An arginine jutted from a helix of the target, beside the exposed strand where an 86-residue minibinder docked. That target was a metallopeptidase domain-containing protein from Candidatus Bathyarchaeota archaeon. Every structure and effect described here was computed rather than measured.

Target sequence: MKEIDIVECRRIFRKVKHTVKRIAGIERPSLTLAIQKLPPHIEAYHPVGTHYVVINRDLLSRIFSMTDSRETIESYLFPLLLHEYLHSFGFDENYTYHLTIEICSRVFGEDSLATHIAKYGVSSVIGRVESEENGRRSSVEVIGDLDLDNQSYIA

Starting binder: QELSEEEEYEILLEATLLFLQILDEIIENSKNLEERKEAFEEFKEEAAELAEEYGLDADFEVEFYKDDDDDEYYVVLYIDVSFPEQ

In silico complex, binder last:
Amino acid sequence: MKEIDIVECRRIFRKVKHTVKRIAGIERPSLTLAIQKLPPHIEAYHPVGTHYVVINRDLLSRIFSMTDSRETIESYLFPLLLHEYLHSFGFDENYTYHLTIEICSRVFGEDSLATHIAKYGVSSVIGRVESEENGRRSSVEVIGDLDLDNQSYIA
Amino acid sequence: QELSEEEEYEILLEATLLFLQILDEIIENSKNLEERKEAFEEFKEEAAELAEEYGLDADFEVEFYKDDDDDEYYVVLYIDVSFPEQ
Repeated sequence: MKEIDIVECRRIFRKVKHTVKRIAGIERPSLTLAIQKLPPHIEAYHPVGTHYVVINRDLLSRIFSMTDSRETIESYLFPLLLHEYLHSFGFDENYTYHLTIEICSRVFGEDSLATHIAKYGVSSVIGRVESEENGRRSSVEVIGDLDLDNQSYIA
Repeated sequence: QELSEEEEYEILLEATLLFLQILDEIIENSKNLEERKEAFEEFKEEAAELAEEYGLDADFEVEFYKDDDDDEYYVVLYIDVSFPEQ
């Protein structure tokens, strides 16, 4: 089983949220990351009516197995998570696509790996991810922030 | 008459979506660590009932963590769902 660094996934998703707030002035801070086994052709999705962004477990395992570079991992994940995060605001595919590219270009550079992935998909870099498990089992990890009562929040 | 791999997979995805909806509803009102822990126990009970309705085996595990970088707490909920062996 390939090691997935949940802490790094959480950090990148929080960076996506912060970046969208800074650049576009919008946010959904309660949106929660989930990791689930999905069909190979689905990299990530936002289930309508929920507070979740779901990323394909096999894809994530592949990314973490290919490199130890945090910068490279971020370049793979940021555009994927950003795309779904933008969908969560109700944007259509065309607007989401172009805004994803614009944001990746501003953060990482027009010629960056992240911007390339925003344009052409992660499969253009790492190919199609195969599933080894049969369809009779599924596992999901939900990574939820604990925003506990904190008087300093108000101050 | 057995379900295709696609049909079984779709059932697992549908069940997982419903688990997430139950989770959202249950944890929305928790305000502190103790209430959040109780909310996860309530989630496990309701999700287990739903899994039984779908004829599925389900396991749930909750782990609480502290992120050293931002000094914030987070939780990982593990959900493992499967069709029973024949």

Each design was compared with the parent sequence, the best so far, and replaced it only if predicted to bind better. Residues belong to the binder unless marked as the target's.

The Leu12Arg, Tyr73Val and Tyr74Asp design was built from the starting sequence and was predicted to be a far weaker binder. Leu12 had rested against target Arg136, Arg137 and Ser138, Tyr73 against target Leu146, and Tyr74 against that helical arginine, target Arg10. The design could not be placed reliably, so its new contacts were unknown.

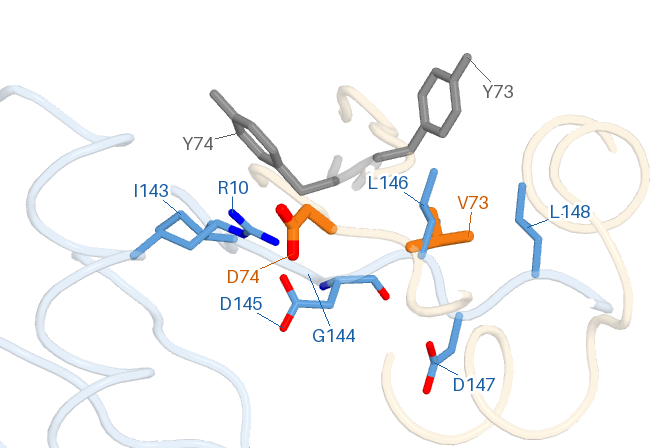
Tyr74Asp and Tyr73Val overlaid on the parent's pose near target Arg10 and Leu146, with old side chains gray, new ones orange and target residues blue. Here and below, any dashes link polar atoms that lie close in one sampled model; the text goes by what most predictions agree on, which may be fewer bonds.

Asp67Glu, Glu72Arg and Tyr74Asp: predicted binding deteriorated versus the parent sequence. Glu67 kept the salt bridge to target Arg10. Arg72 paired with target Asp145 and Asp147 but approached target Arg14, while Asp74 paired with target Arg10 but approached target Asp145. On this patch of mixed charge, repulsion may have offset each attraction.

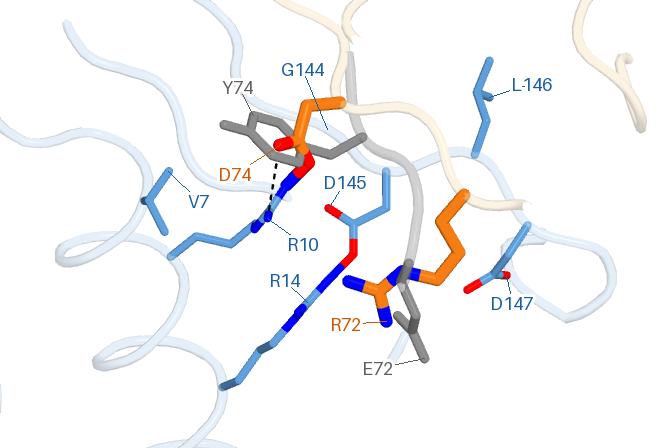
Tyr74Asp and Glu72Arg near target Arg10, Arg14, Asp145 and Asp147.

Computed for Glu8Trp, Leu20Ile and Val75Phe: tighter binding. Trp8 traded a salt bridge with target Arg136 for packing there and a hydrogen bond to the backbone of target Gly135. Ile20 and Phe75 both reached target Val142, plausibly burying that hydrophobic spot better. All three changes were kept.

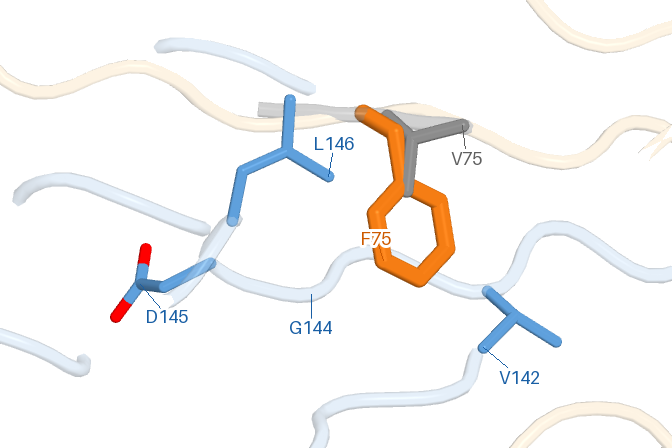
Val75Phe beside target Val142, Gly144 and Leu146.

With Asn32Thr, Tyr74Asp and Ser82Glu, the binder was expected to bind far less avidly. Thr32 let go of target Tyr153, while Glu82 still lay against target Arg137. Asp74 formed salt bridges with target Arg10 and Arg14, but again put a negative charge near target Asp145.

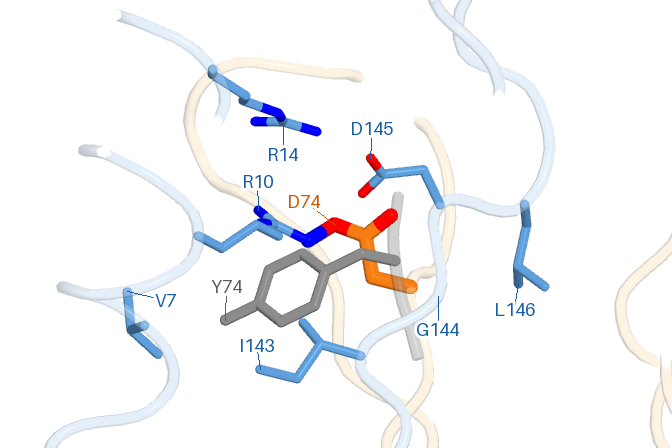
Tyr74Asp among target Arg10, Arg14 and Asp145.

Owing to Leu3Val, Arg36Lys, Phe64Tyr and Val76Arg, the modelled complex weakened. Val3 made no lasting contact, Lys36 moved its hydrogen bond from the backbone of target Asp147 to that of target Leu146, and Arg76 paired with target Glu141. Tyr64 only grazed target Leu146, so lost hydrophobic packing may have outweighed the gains.

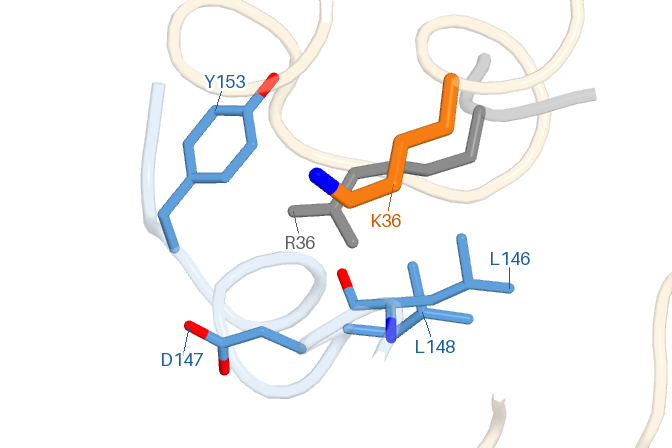
Arg36Lys near target Leu146, Asp147 and Leu148.

The Lys31Tyr, Val76Ile and Leu77His design was predicted to be a much weaker binder than its parent. Tyr31 reached target Asn150, but Ile76 lost target Ile143. His77 kept its backbone hydrogen bond to target Val142 without the leucine's packing, suggesting that a polar ring suited this position poorly.

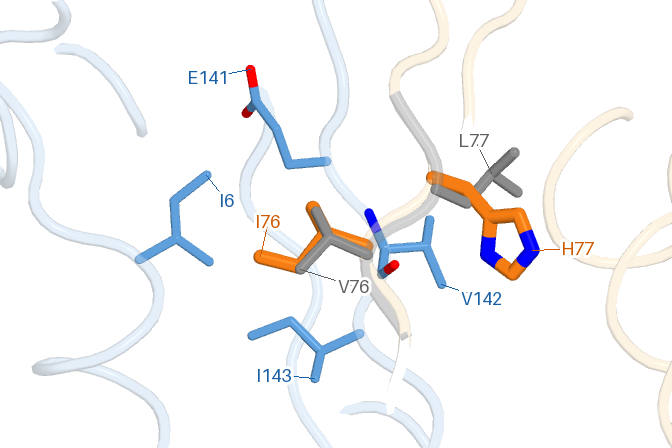
Val76Ile and Leu77His beside target Ile6, Val142 and Ile143.

Phe64Leu, Leu77His, Tyr78Trp and Val81Tyr: predicted binding deteriorated sharply. His77 did pack against target Val142 here, Trp78 preserved the old contacts, and Tyr81 added packing against target Ser138 and Val140. However, Leu64 and Tyr73 no longer nestled against target Leu146, which may have contributed.

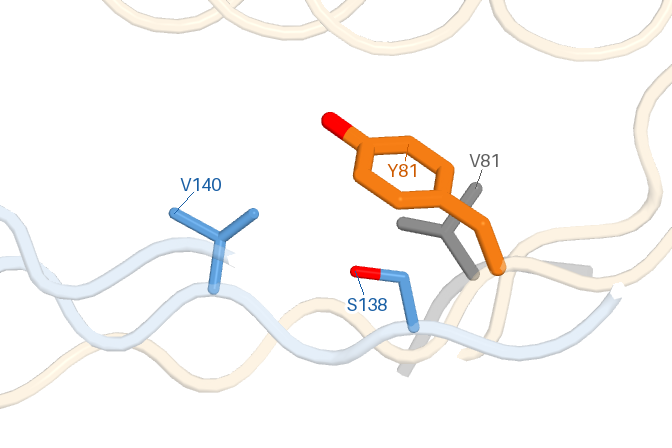
Val81Tyr beside target Ser138 and Val140.

Computed for Tyr73Asn, Leu77Phe and Phe83Ile: tighter binding to the target. Asn73 gave up target Leu148 but hydrogen-bonded to target Asp147, and Ile83 settled against target Arg136. Phe77 kept only the backbone bond to target Val142, so direct packing there seemed dispensable. This design became the parent sequence.

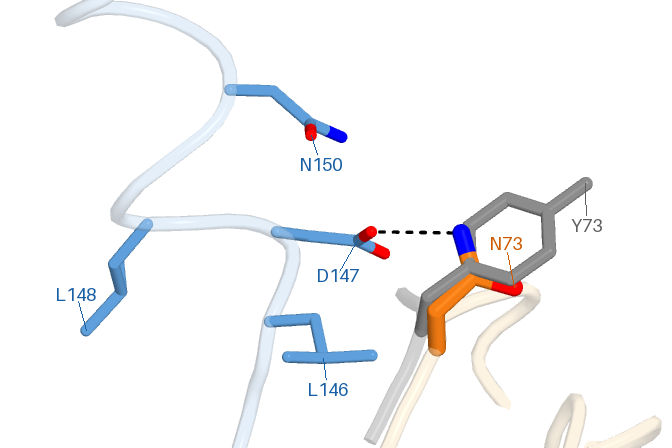
Tyr73Asn near target Leu146, Asp147 and Leu148.

With Asn73Val, Tyr74Asp, Val81Leu and Ile83Phe, the binder was expected to hold the target far less avidly. Leu81 and Phe83 preserved the earlier contacts, while Val73 lost the hydrogen bond to target Asp147. Asp74 once more gained a salt bridge to target Arg10 while sitting close to target Asp145, a likely source of repulsion.

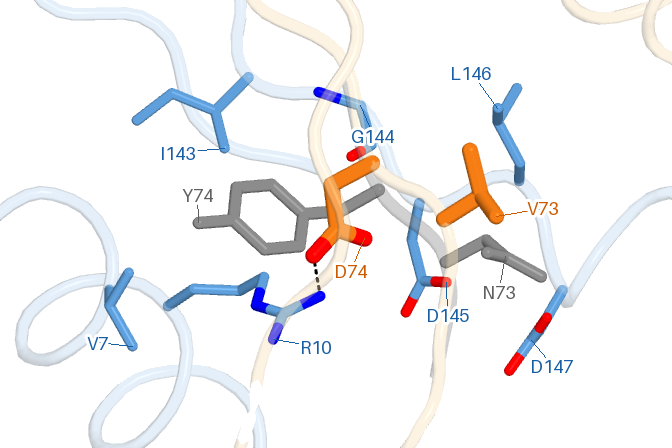
Tyr74Asp and Asn73Val near target Arg10, Asp145 and Asp147.

Owing to Leu12Trp, Thr16Ser, Lys31Asn and Ile83Trp, the predicted complex weakened. The bulky Trp12 left target Arg136 and Arg137 for target Gln36 and Lys37, and Ser16 lost the hydrogen bond to target Ser138. New contacts from Asn31 to target Asn150 and from Trp83 to target Ser138 apparently did not compensate.

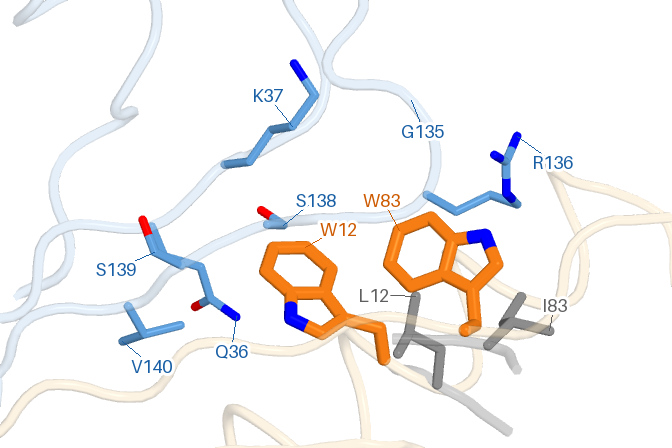
Leu12Trp and Ile83Trp near target Gln36, Lys37, Arg136 and Ser138.

The Glu72Arg, Asn73Val and Gln86Asn design was predicted to bind about as well as the parent sequence, which stayed in place. Arg72 was drawn to target Asp147 and faced like charge at target Arg14, reversing the glutamate's situation in what looked like an even trade. Val73 still packed against target Leu146, and Asn86 had no steady partner.

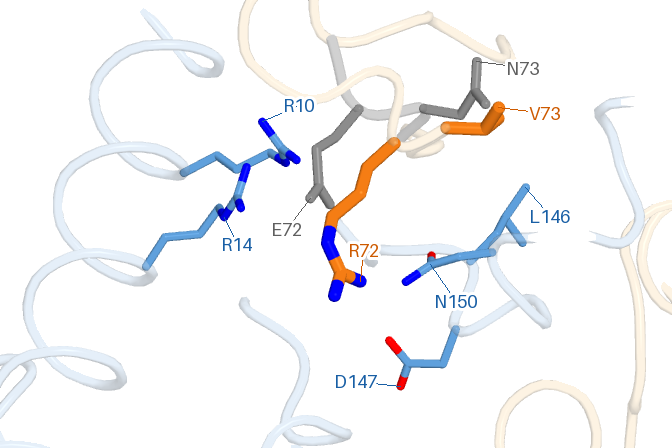
Asn73Val and Glu72Arg near target Arg14, Leu146 and Asp147.

Arg36Leu, Phe75Tyr and Ile83Phe: modelled binding fell steeply. Phe83 retained the old contacts, but the binder shifted, Leu36 only brushed target Leu146, and Tyr75 lost target Val142. The added hydroxyl may have been unwelcome in that hydrophobic spot.

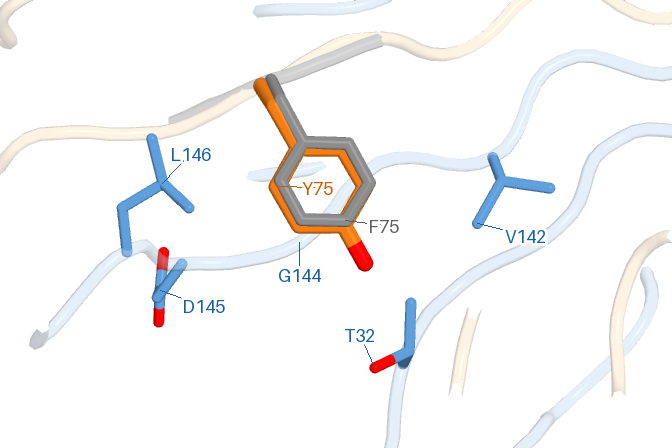
Phe75Tyr beside target Val142, Gly144, Asp145 and Leu146.

Computed for Lys31Glu, Ile79Asp and Ile83Pro: far weaker binding. The pose moved, and Glu31 found no stable partner. Asp79 put a charge against hydrophobic target Val140, probably at a cost. Pro83, lacking an amide hydrogen, lost the backbone bond to target Arg136.

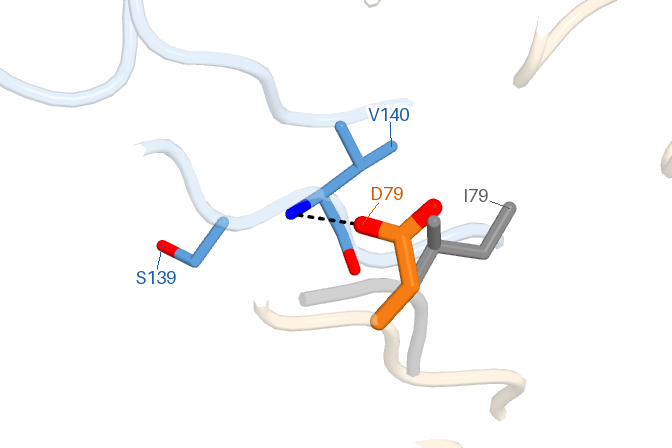
Ile79Asp beside target Ser139 and Val140.

With Leu17Met, Glu28Gln, Asn73Val and Val81Leu, the binder was expected to bind more avidly. Met17 lightly touched target Gln36 and Tyr45, and Gln28 moved its hydrogen bond from target His51 to the backbone of target Ser30. Val73 and Leu81 maintained the strand pairing. These modest differences did not clearly explain the gain, but all four changes were carried forward.

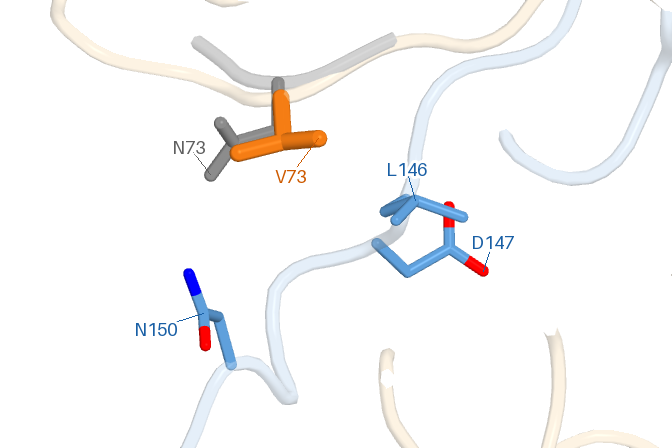
Asn73Val beside target Leu146 and Asp147.

Owing to Leu12Arg, Ile20Met and Tyr74Asp, the modelled complex weakened. Met20 matched the isoleucine's contacts. Arg12 hydrogen-bonded to the backbone of target Gly135 but stopped packing against target Arg136. Asp74 paired with target Arg10 while pressing against target Asp145, again seemingly a poor substitute for the aromatic ring.

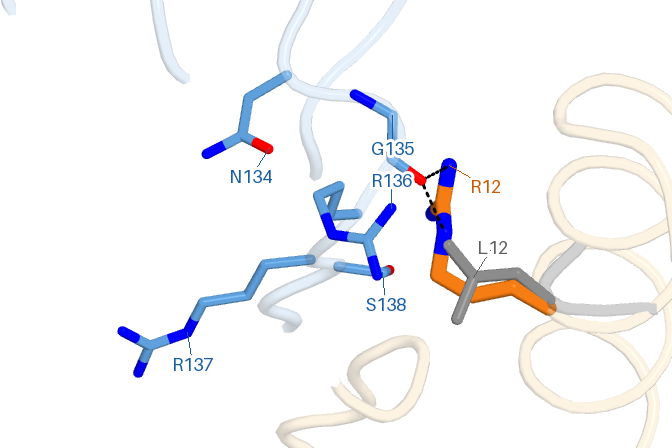
Leu12Arg near target Gly135, Arg136 and Arg137.

The Thr16Ser, Ile20Val, Ile79Leu and Leu81Arg design was predicted to be by far the weaker binder. In the parent, Thr16 and Leu81 had engaged target Ser138, and Ile20 and Ile79 had engaged target Val140. No trustworthy pose emerged, leaving no new contacts to explain the drop.

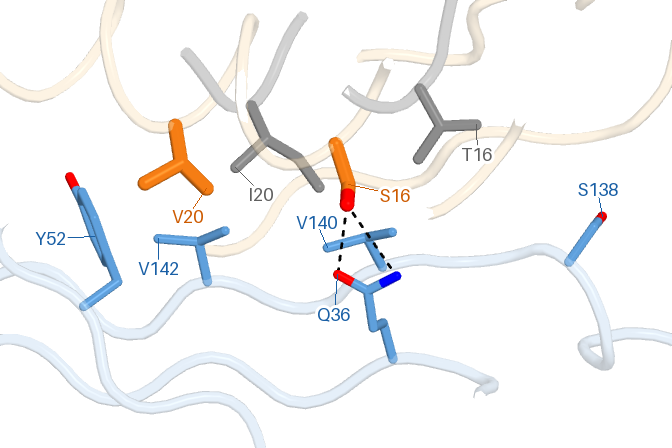
Ile20Val and Thr16Ser with target Tyr52, Ser138 and Val140.

Arg36Leu, Tyr74Glu and Phe75Tyr: predicted binding deteriorated greatly versus the parent sequence. Leu36 lost the hydrogen bond to the backbone of target Asp145, and Tyr75 again lost target Val142. Glu74 formed salt bridges with target Arg10 and Arg14 but, like the shorter aspartate, sat near target Asp145.

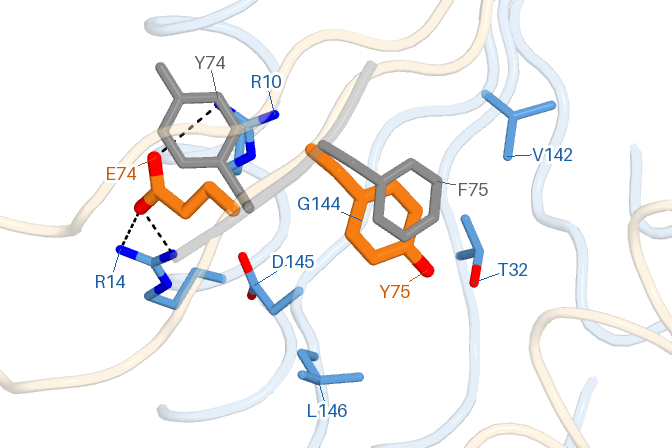
Phe75Tyr and Tyr74Glu near target Arg10, Arg14, Val142 and Asp145.

Computed for Phe77Arg, Ile79Ser and Ile83Tyr: much weaker binding. These positions had paired through their backbones with target Val142, Val140 and Arg136, respectively. The design could not be docked with confidence; polar side chains at 77 and 79 may have unsettled the binder's own strand.

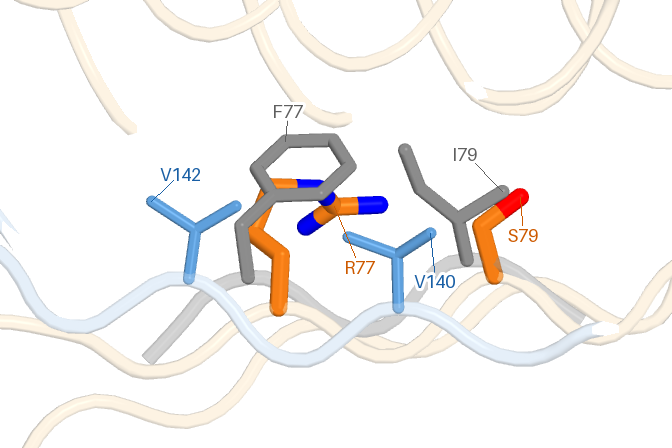
Phe77Arg and Ile79Ser with target Val140 and Val142.

The best design overall carried Glu8Trp, Leu17Met, Leu20Ile, Glu28Gln, Tyr73Val, Val75Phe, Leu77Phe, Val81Leu and Phe83Ile. It was predicted to bind far better than the start, with a confidently modelled interface.

Final binder: QELSEEEWYEILLEATMLFIQILDEIIQNSKNLEERKEAFEEFKEEAAELAEEYGLDADFEVEFYKDDDDDEVYFVFYIDLSIPEQ

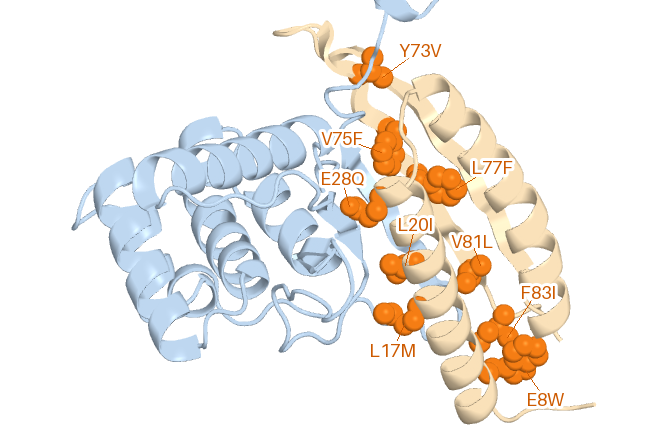
The final complex, with the target pale blue, the binder pale orange and side chains that differ from the start as orange spheres.

The predictions favored a binder strand whose positions 73, 75, 77, 79 and 81, followed by 83, paired backbone to backbone with the target from Leu146 to Arg136. Hydrophobic side chains served well there, with Phe75 spanning target Val142 and Leu146, and Phe64 and Arg36 also covering that leucine. On the binder's first helix, the favored design set Leu12 against target Arg136 and Arg137 and Ile20 against target Tyr52, while Thr16 and Asp24 hydrogen-bonded to target Ser138 and His51, respectively.

Around target Arg10 and Arg14, the predictions favored an aromatic Tyr74, leaving the salt bridges to Asp67 and Asp70. Every design with an acid at 74 fared worse, as did those with histidine or arginine at 77, a replacement for Ile79, proline at 83, or Tyr75 together with Leu36. Because the changes came in groups, these were patterns to avoid rather than proven individual causes.